Substitutions in a minibinder against the THUMP domain of a probable Streptococcus suis tRNA sulfurtransferase

The target is the THUMP domain of a probable tRNA sulfurtransferase from Streptococcus suis.

Target sequence: QEVSASLKKIFGIQNFAPSYKIEKSVPALKEAVVEIMQTIYKEGMTFKIAARRSDHSFELDSRDLNQVLGDAVFTAIPNVQVQMKSPDITLRVEIRPDAAYISHEE

Starting binder sequence: MSTLAREAAELIDDADRMMRRLRAAGRADFIPEAEQLKRDLPKVPGMPEDAGRTAIAELHRRGYFLYVDVESHLEKTQAAREAAAQ

Predicted starting complex, target first:
């Protein structure tokens, strides 16, 4: 919804990059990372996912999030490549008490 | 062939970096997996183009999941050391 997206971007300004506010569920997170990657990915780009939790009650820990969300990306973009130190795309995923937040740098 | 060789070299560098970080933390877990990745990657540039593209994609996928495990292990090690210091 446009109003919600605008509000999410306002909160992300303090972090120097826009953030998407996502429902705190595994299916919603998978859809979001795939949709974002399909929008910004160009052939030959490298990526990584950096998941963190400030809400430690969430059903998946950071390792499981990185694994599940990375798997979703590889399923959607089978030939995507990885770079751990200097990737073209870093998807930062933060699980907070109120919601999940996803950001990326260009 | 130079594109496949570059892609292999990039992942070799990542594997080396993972091993250096593990050793610096005093850990040996995942070292054999990283070493196996380094043994498989140099074989790719000698493959026919289609087979090489398939192999490099699978090796990058393997490298990703190895990296996830290594990062988790290092993060848990650091958290445990911080908890023990309190």
């Amino acid at each position: 919804q446009e109003v919600s997206a605008s509000l999410k971007k306002i909160f992300g300004i303090q972090n120097f990059a826009p953030s998407y506010k996502i429902e705190k569920s595994v299916p919603a997170l998978k859809e979001a990372v795939v949709e974002i990657m399909q929008t910004i990915y160009k052939e030959g780009m490298t990526f990584k996912i950096a998941a963190r939790r400030s809400d430690h009650s969430f059903e998946l820990d950071s390792r499981d999030l990185n694994q599940v969300l990375g798997d979703a990306v590889f399923t959607a973009i089978p030939n995507v490549q990885v770079q751990m130190k200097s990737p073209d795309i870093t998807l930062r995923v933060e699980i907070r008490p109120d919601a999940a937040y996803i950001s990326h740098e260009e | 062939m130079s594109t496949l060789a570059r892609e292999a070299a990039e992942l070799i560098d990542d594997a080396d970096r993972m091993m250096r970080r593990l050793r610096a933390a005093g850990r040996a877990d995942f070292i054999p997996e990283a070493e196996q990745l380094k043994r498989d990657l140099p074989k790719v540039p000698g493959m026919p183009e289609d087979a090489g593209r398939t192999a490099i994609a699978e090796l990058h996928r393997r490298g990703y999941f190895l990296y996830v495990d290594v990062e988790s292990h290092l993060e848990k090690t650091q958290a445990a050391r911080e908890a023990a210091a309190q």

All structures and binding effects described here are computed predictions, not measurements.

In trial 1, p.Glu7Gln, p.Asp50Ala and p.Ser72Asp on the binder raise predicted binding over the starting design. Gln7 keeps the glutamate's hydrogen bond and packing with target Gln81, Asp72 lies against target Arg63 as the serine does, and position 50 has no lasting target contact in either form. Binder Tyr64 loses contact with target Phe47. These contacts do not explain the gain. All three substitutions are carried into the parent sequence, the best design so far and the basis of the next trial.

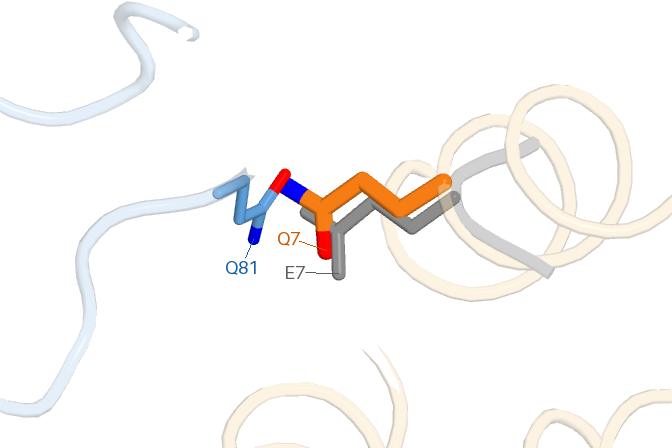
Binder p.Glu7Gln is shown beside target Gln81, with the old side chain gray, the new one orange and the target residue blue. Each close-up shows one of several predicted models, with close polar atoms joined by dashes; the text follows the consensus of the predictions, so the two can differ.

Where p.Glu10Ser and p.Arg17Trp are made in trial 2, predicted affinity climbs. Both lie in helix 1. Glu10 only grazes target Gln83, whereas Ser10 hydrogen-bonds to it through both side chain and backbone. Arg17 scarcely reaches target Lys85, whereas Trp17 rests against target Met84 and Lys85, whose long side chains plausibly suit a broad aromatic ring. Binder Asp13 also gains a salt bridge to target Lys85, and binder Asp14 gains packing and a hydrogen bond with target Gln83. The two contributions cannot be separated, and both substitutions join the parent sequence.

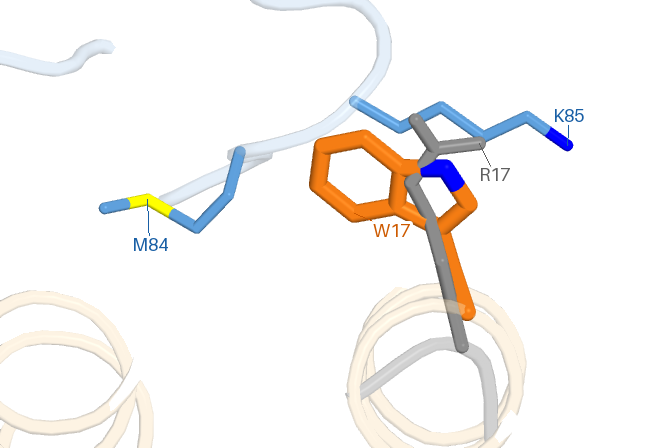
Binder p.Arg17Trp is shown with target Met84 and Lys85.

In trial 3, p.Asp13Glu, p.Glu49Gly and p.Asp72Ser within the binding helices have a neutral influence on predicted binding. Glu13 loses the salt bridge to target Lys85, position 49 stays out of contact, and Ser72 still meets target Arg63. Binder Ser10 and Asp14 lose their hydrogen bonds to target Gln83, which suggests that these bonds and the salt bridge are dispensable. The parent sequence stands.

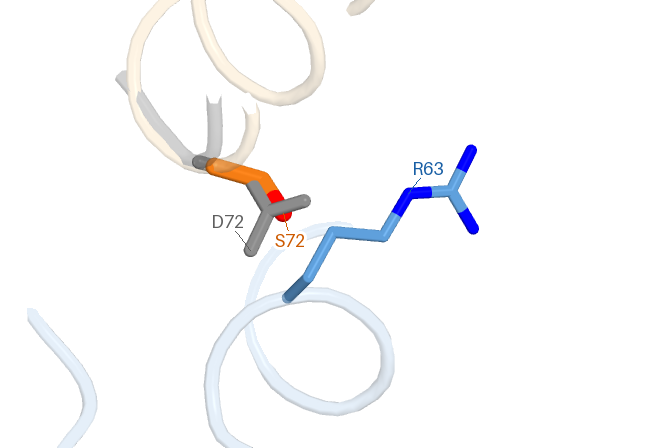
Binder p.Asp72Ser is shown with target Arg63.

Spanning helices 1 and 3, p.Asp14Gln, p.Tyr67Ile and p.Asp72Leu in trial 4 weaken predicted binding. Asp14 hydrogen-bonds to target Gln83 and to the backbone of target Met84 and Lys85. Gln14 keeps only the Met84 bond and adds one to the backbone of target Val82. Ile67 and Leu72 preserve the packing against target Met84 and Arg63, respectively. A short carboxylate may fit this stretch of backbone better than a longer amide, although position 14 is not tested alone. None of the three is kept.

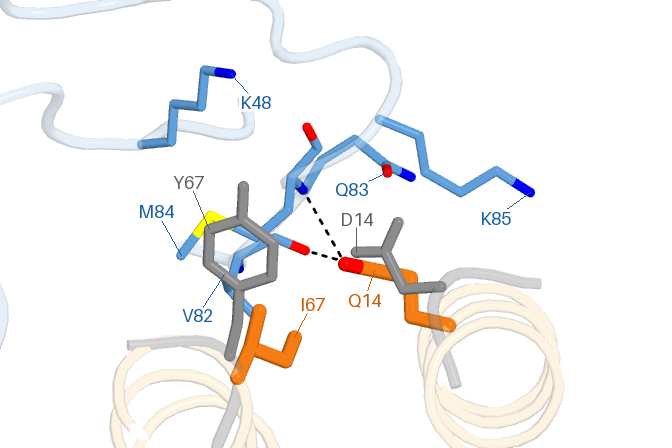
Binder p.Asp14Gln and p.Tyr67Ile are shown with target Lys48 and Val82 through Lys85.

Relative to the parent sequence, p.Ala57Val, p.Tyr67Asn and p.Asp72Ser in trial 5 do not appreciably alter the modelled association. These helix 3 positions keep their respective target partners, Asn79, Met84 and Arg63, while the salt bridge from binder Asp13 disappears. Position 67 apparently does not need an aromatic ring. The parent sequence is retained.

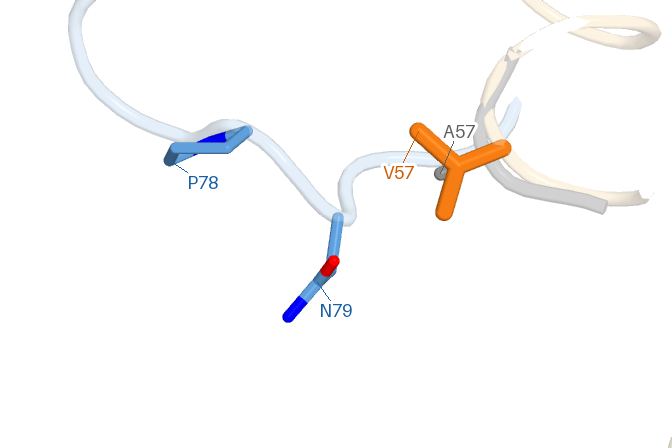
Binder p.Ala57Val is shown with target Pro78 and Asn79.

In trial 6, p.Ala34Leu and p.Ala57Val leave predicted binding about level with the parent sequence. Position 34, in helix 2, makes no persistent target contact, and Val57 sits against the target loop at Asn79 just as alanine does. Binder Ser10 and Asp13 lose their polar contacts at no evident cost. Neither substitution is adopted.

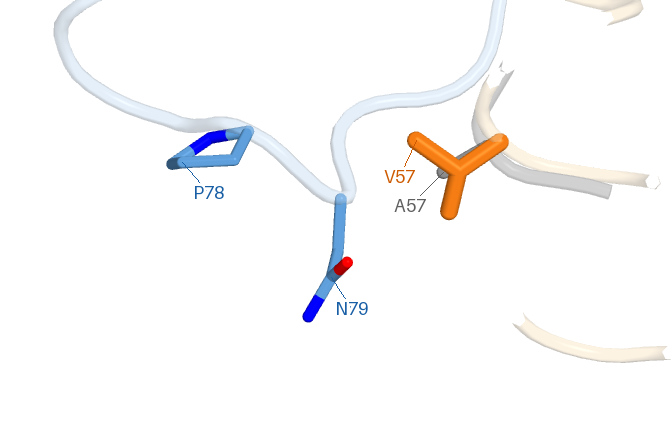
Target Pro78 and Asn79 are drawn beside binder p.Ala57Val.

With p.Asp14Phe, p.Ala57Ser and p.Asp69Tyr in trial 7, predicted affinity falls sharply. Phe14 touches target Val82 and Met84, but its ring cannot supply the aspartate's hydrogen bonds. Ser57 replaces packing with a hydrogen bond to target Asn79. Tyr69 trades a salt bridge with target Arg63 for packing against target Arg63 and Gln67 and a hydrogen bond to the latter. Because binder Asp72 takes over that salt bridge, the lost bonds at position 14 seem the likelier cause, though position 69 may contribute. The variant is set aside.

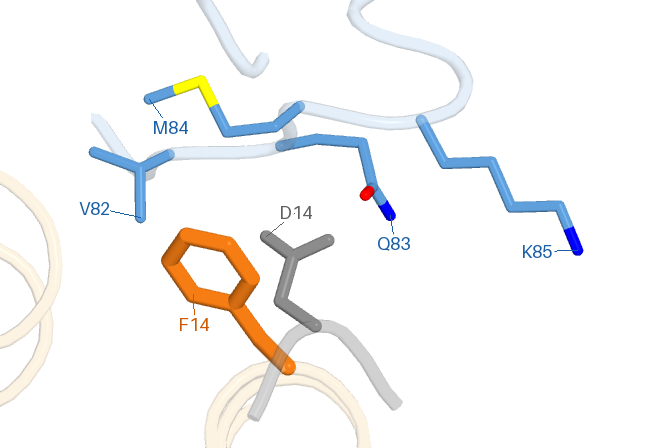
Binder p.Asp14Phe is shown with target Val82, Gln83, Met84 and Lys85.

In trial 8, p.Arg53Gln, p.Arg61Leu and p.Val68Met within helix 3 strongly disfavor predicted binding. Gln53 gives up a marginal contact with target Asn79. Leu61 stays against target Phe74 but loses the salt bridge to target Asp71. Val68 contacts target Asn66, while the longer Met68 also reaches target Gln67 and Met84. The added contact may reflect crowding at a site suited to a compact residue, but the contacts do not single out a cause. The parent sequence is unchanged.

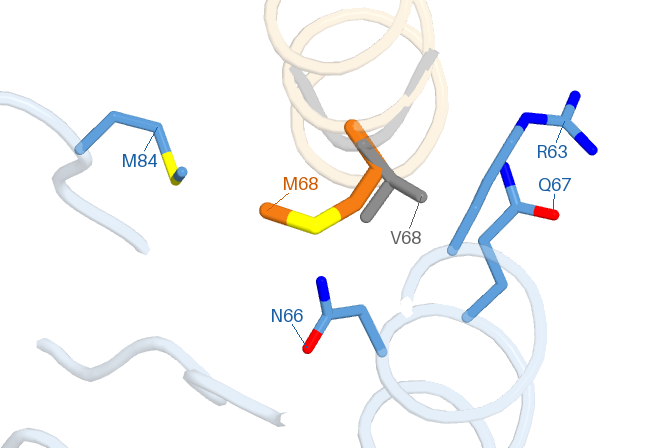
Binder p.Val68Met is shown with target Arg63, Asn66, Gln67 and Met84.

Compared with the parent sequence, p.Ala57Val and p.Gly63Val in trial 9 leave the computed association much the same. Val57 only brushes target Pro78 and Asn79, while Val63 reaches target Val82, which glycine does not. Binder Tyr67 gains contacts with target Lys48 and Ile49, but binder His60 loses its packing against target Val82, so gains and losses may cancel. The pair is not carried forward.

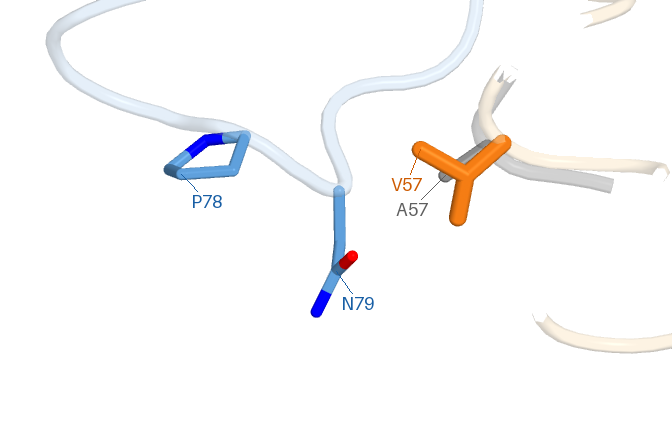
Binder p.Ala57Val appears alongside target Pro78 and Asn79.

In trial 10, p.Asp14Trp and p.His60Phe bring predicted binding far below that of the parent sequence. Trp14 lies along target Val82 through Met84 and still hydrogen-bonds to Gln83, but loses both bonds to the target backbone. Phe60 keeps the histidine's packing against target Gln81 and Val82 without its bond to the Val82 backbone. Together they suggest that aromatic packing cannot replace hydrogen bonds to this backbone. Both are discarded.

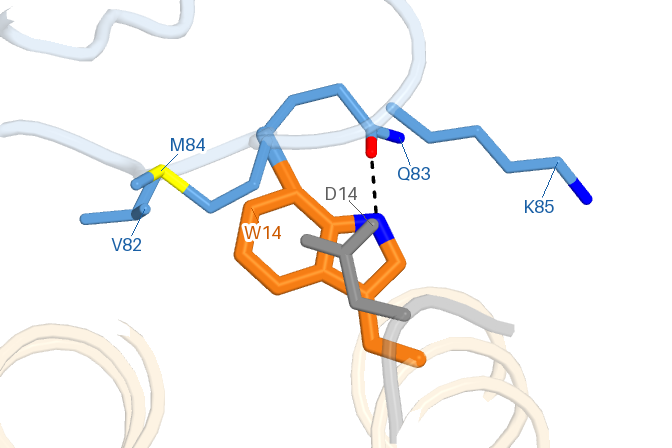
Binder p.Asp14Trp is shown with target Val82 through Lys85.

Where trial 11 introduces p.His60Leu, p.Val68Gln and p.Asp72Asn, predicted affinity drops steeply. Leu60 loses both the packing and the backbone bond of histidine, and only skims target Phe74 and Val80. Gln68 stays against target Asn66 and adds contact with target Met84 and a bond to the backbone of target Ile49. Asn72 disengages from target Arg63. The result is consistent with a need for histidine at 60, valine at 68, or both. The parent sequence stays.

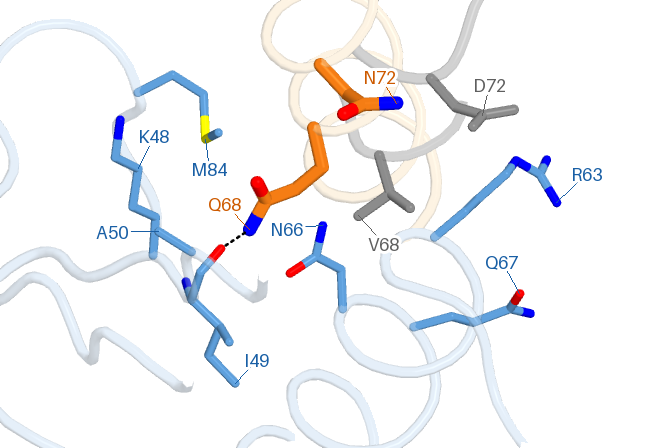
Binder p.Val68Gln and p.Asp72Asn are shown with target residues including Ile49, Arg63, Asn66 and Met84.

In trial 12, p.Trp17Gln, p.Phe65Ser and p.Val68Ser within the binding region heavily disfavor predicted binding. Gln17 retains contact with target Lys85 but not Met84. Phe65 covers Gln67, Asp71 and Phe74 on the target helix, whereas Ser65 only hydrogen-bonds to Gln67. Ser68 shifts from target Asn66 to Gln67. Three hydrophobic side chains become smaller and polar at once, and the new hydrogen bonds probably cannot repay the lost burial. None is retained.

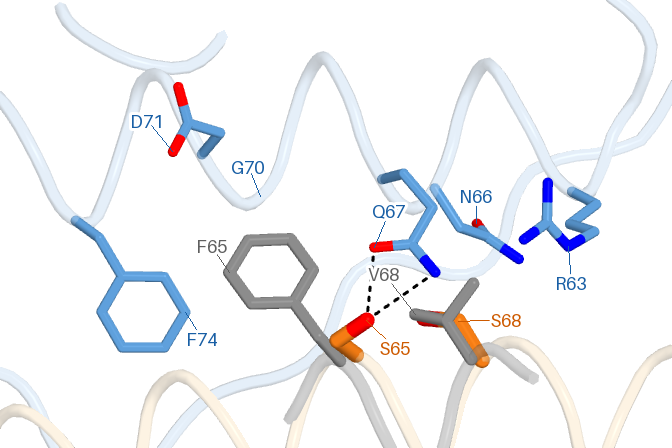
Binder p.Phe65Ser and p.Val68Ser are shown with target residues including Asn66, Gln67, Asp71 and Phe74.

Relative to the parent sequence, p.Ser10Thr, p.Arg61Asn and p.Asp72Tyr in trial 13 make little difference to the modelled association. Thr10 touches target Gln83 without the serine's hydrogen bonds, and Tyr72 remains against target Arg63. Asn61 keeps contact with target Phe74 but loses the salt bridge to target Asp71, so loss of that bridge alone is unlikely to explain trial 8. The parent sequence is kept.

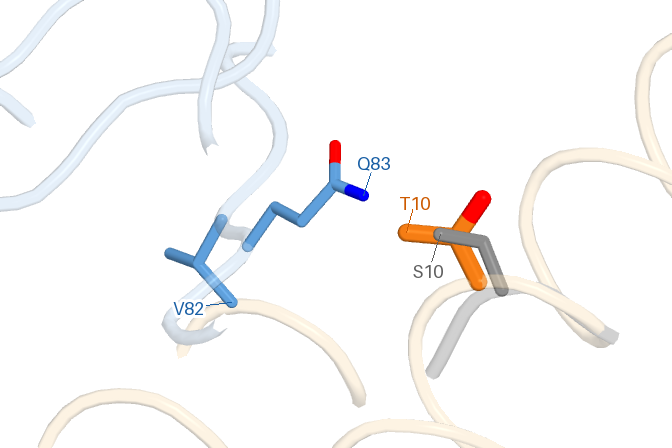
Binder p.Ser10Thr is shown with target Val82 and Gln83.

All in helix 3, p.Gly63Val, p.Tyr67Asn and p.Asp72Ser in trial 14 slightly strengthen predicted binding. Val63 adds contact with target Val82 and, unlike in trial 9, binder His60 keeps its own. Asn67 and Ser72 remain against target Met84 and Arg63, respectively. Binder Val68 gains contact with target Arg63, and binder Glu71 forms a salt bridge with target Lys48. Each substitution also occurs in a neutral trial, so the small gain may depend on the combination. All three enter the parent sequence.

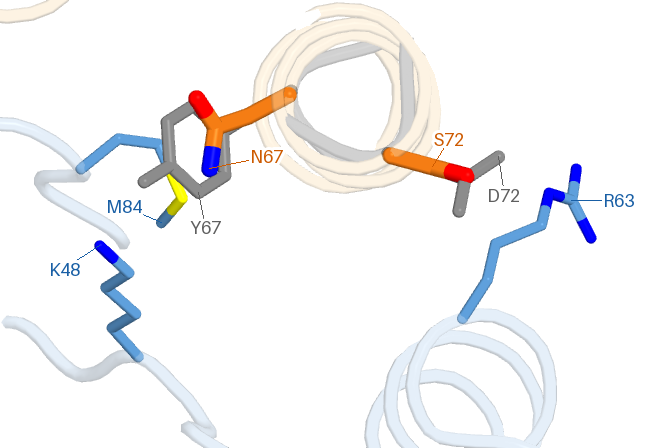
Binder p.Tyr67Asn and p.Asp72Ser are shown with target Lys48, Arg63 and Met84.

In trial 15, p.Trp17Ile, p.Asn67Val and p.Ser72Gln greatly lower predicted binding against the new parent sequence. Ile17 loses target Met84 and hardly reaches Lys85, and the polar contacts of binder Ser10 and Asp13 disappear. Val67 still meets target Met84, while Gln72 keeps target Arg63 and adds a hydrogen bond to target Asp61. Loss of the tryptophan's broad surface is the most plausible cause, consistent with trial 12. The substitutions are dropped.

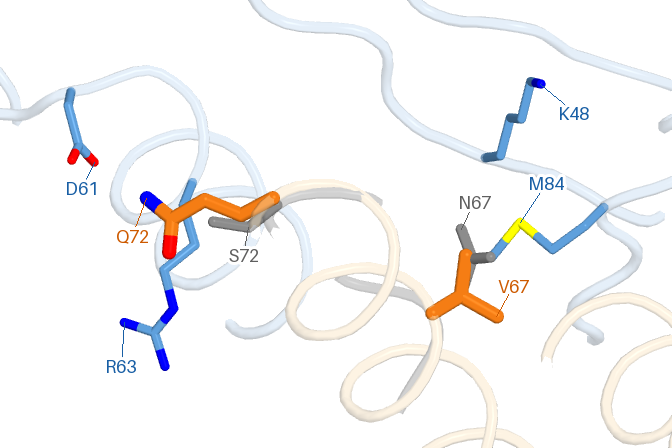
Binder p.Ser72Gln and p.Asn67Val are shown with target Lys48, Asp61, Arg63 and Met84.

The best design overall is that of trial 14, which has a confidently modelled interface and is predicted to bind far better than the start. It carries p.Glu7Gln, p.Glu10Ser, p.Arg17Trp, p.Asp50Ala, p.Gly63Val and p.Tyr67Asn, with position 72 back at serine.

Final binder sequence: MSTLARQAASLIDDADWMMRRLRAAGRADFIPEAEQLKRDLPKVPGMPEAAGRTAIAELHRRVYFLNVDVESHLEKTQAAREAAAQ

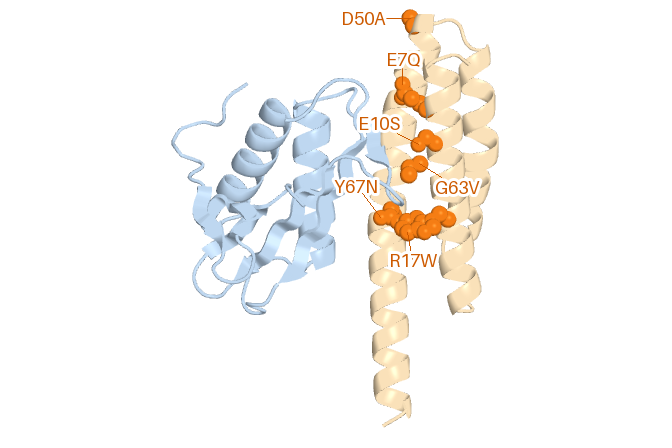
The final complex is shown with the target pale blue, the binder pale orange and side chains that differ from the start as orange spheres.

The predictions favor a binder that hydrogen-bonds to the target backbone from Val82 to Lys85 and surrounds those bonds with hydrophobic packing, although every role is inferred from combined substitutions. On the binder, this means a short carboxylate at Asp14, a ring able to hydrogen-bond at His60, and a broad aromatic at Trp17 over target Met84 and Lys85. Facing the target helix, the favored designs keep aromatic Tyr64, which is never varied, aromatic Phe65, compact nonpolar Val68, and acidic Asp69 paired with target Arg63. Binder positions 10, 13, 57, 61, 67 and 72 each accept more than one residue. The predictions argue against longer or aromatic residues at 14, purely nonpolar ones at 60, smaller ones at 17 or 65, and longer or polar ones at 68, even where they create new contacts.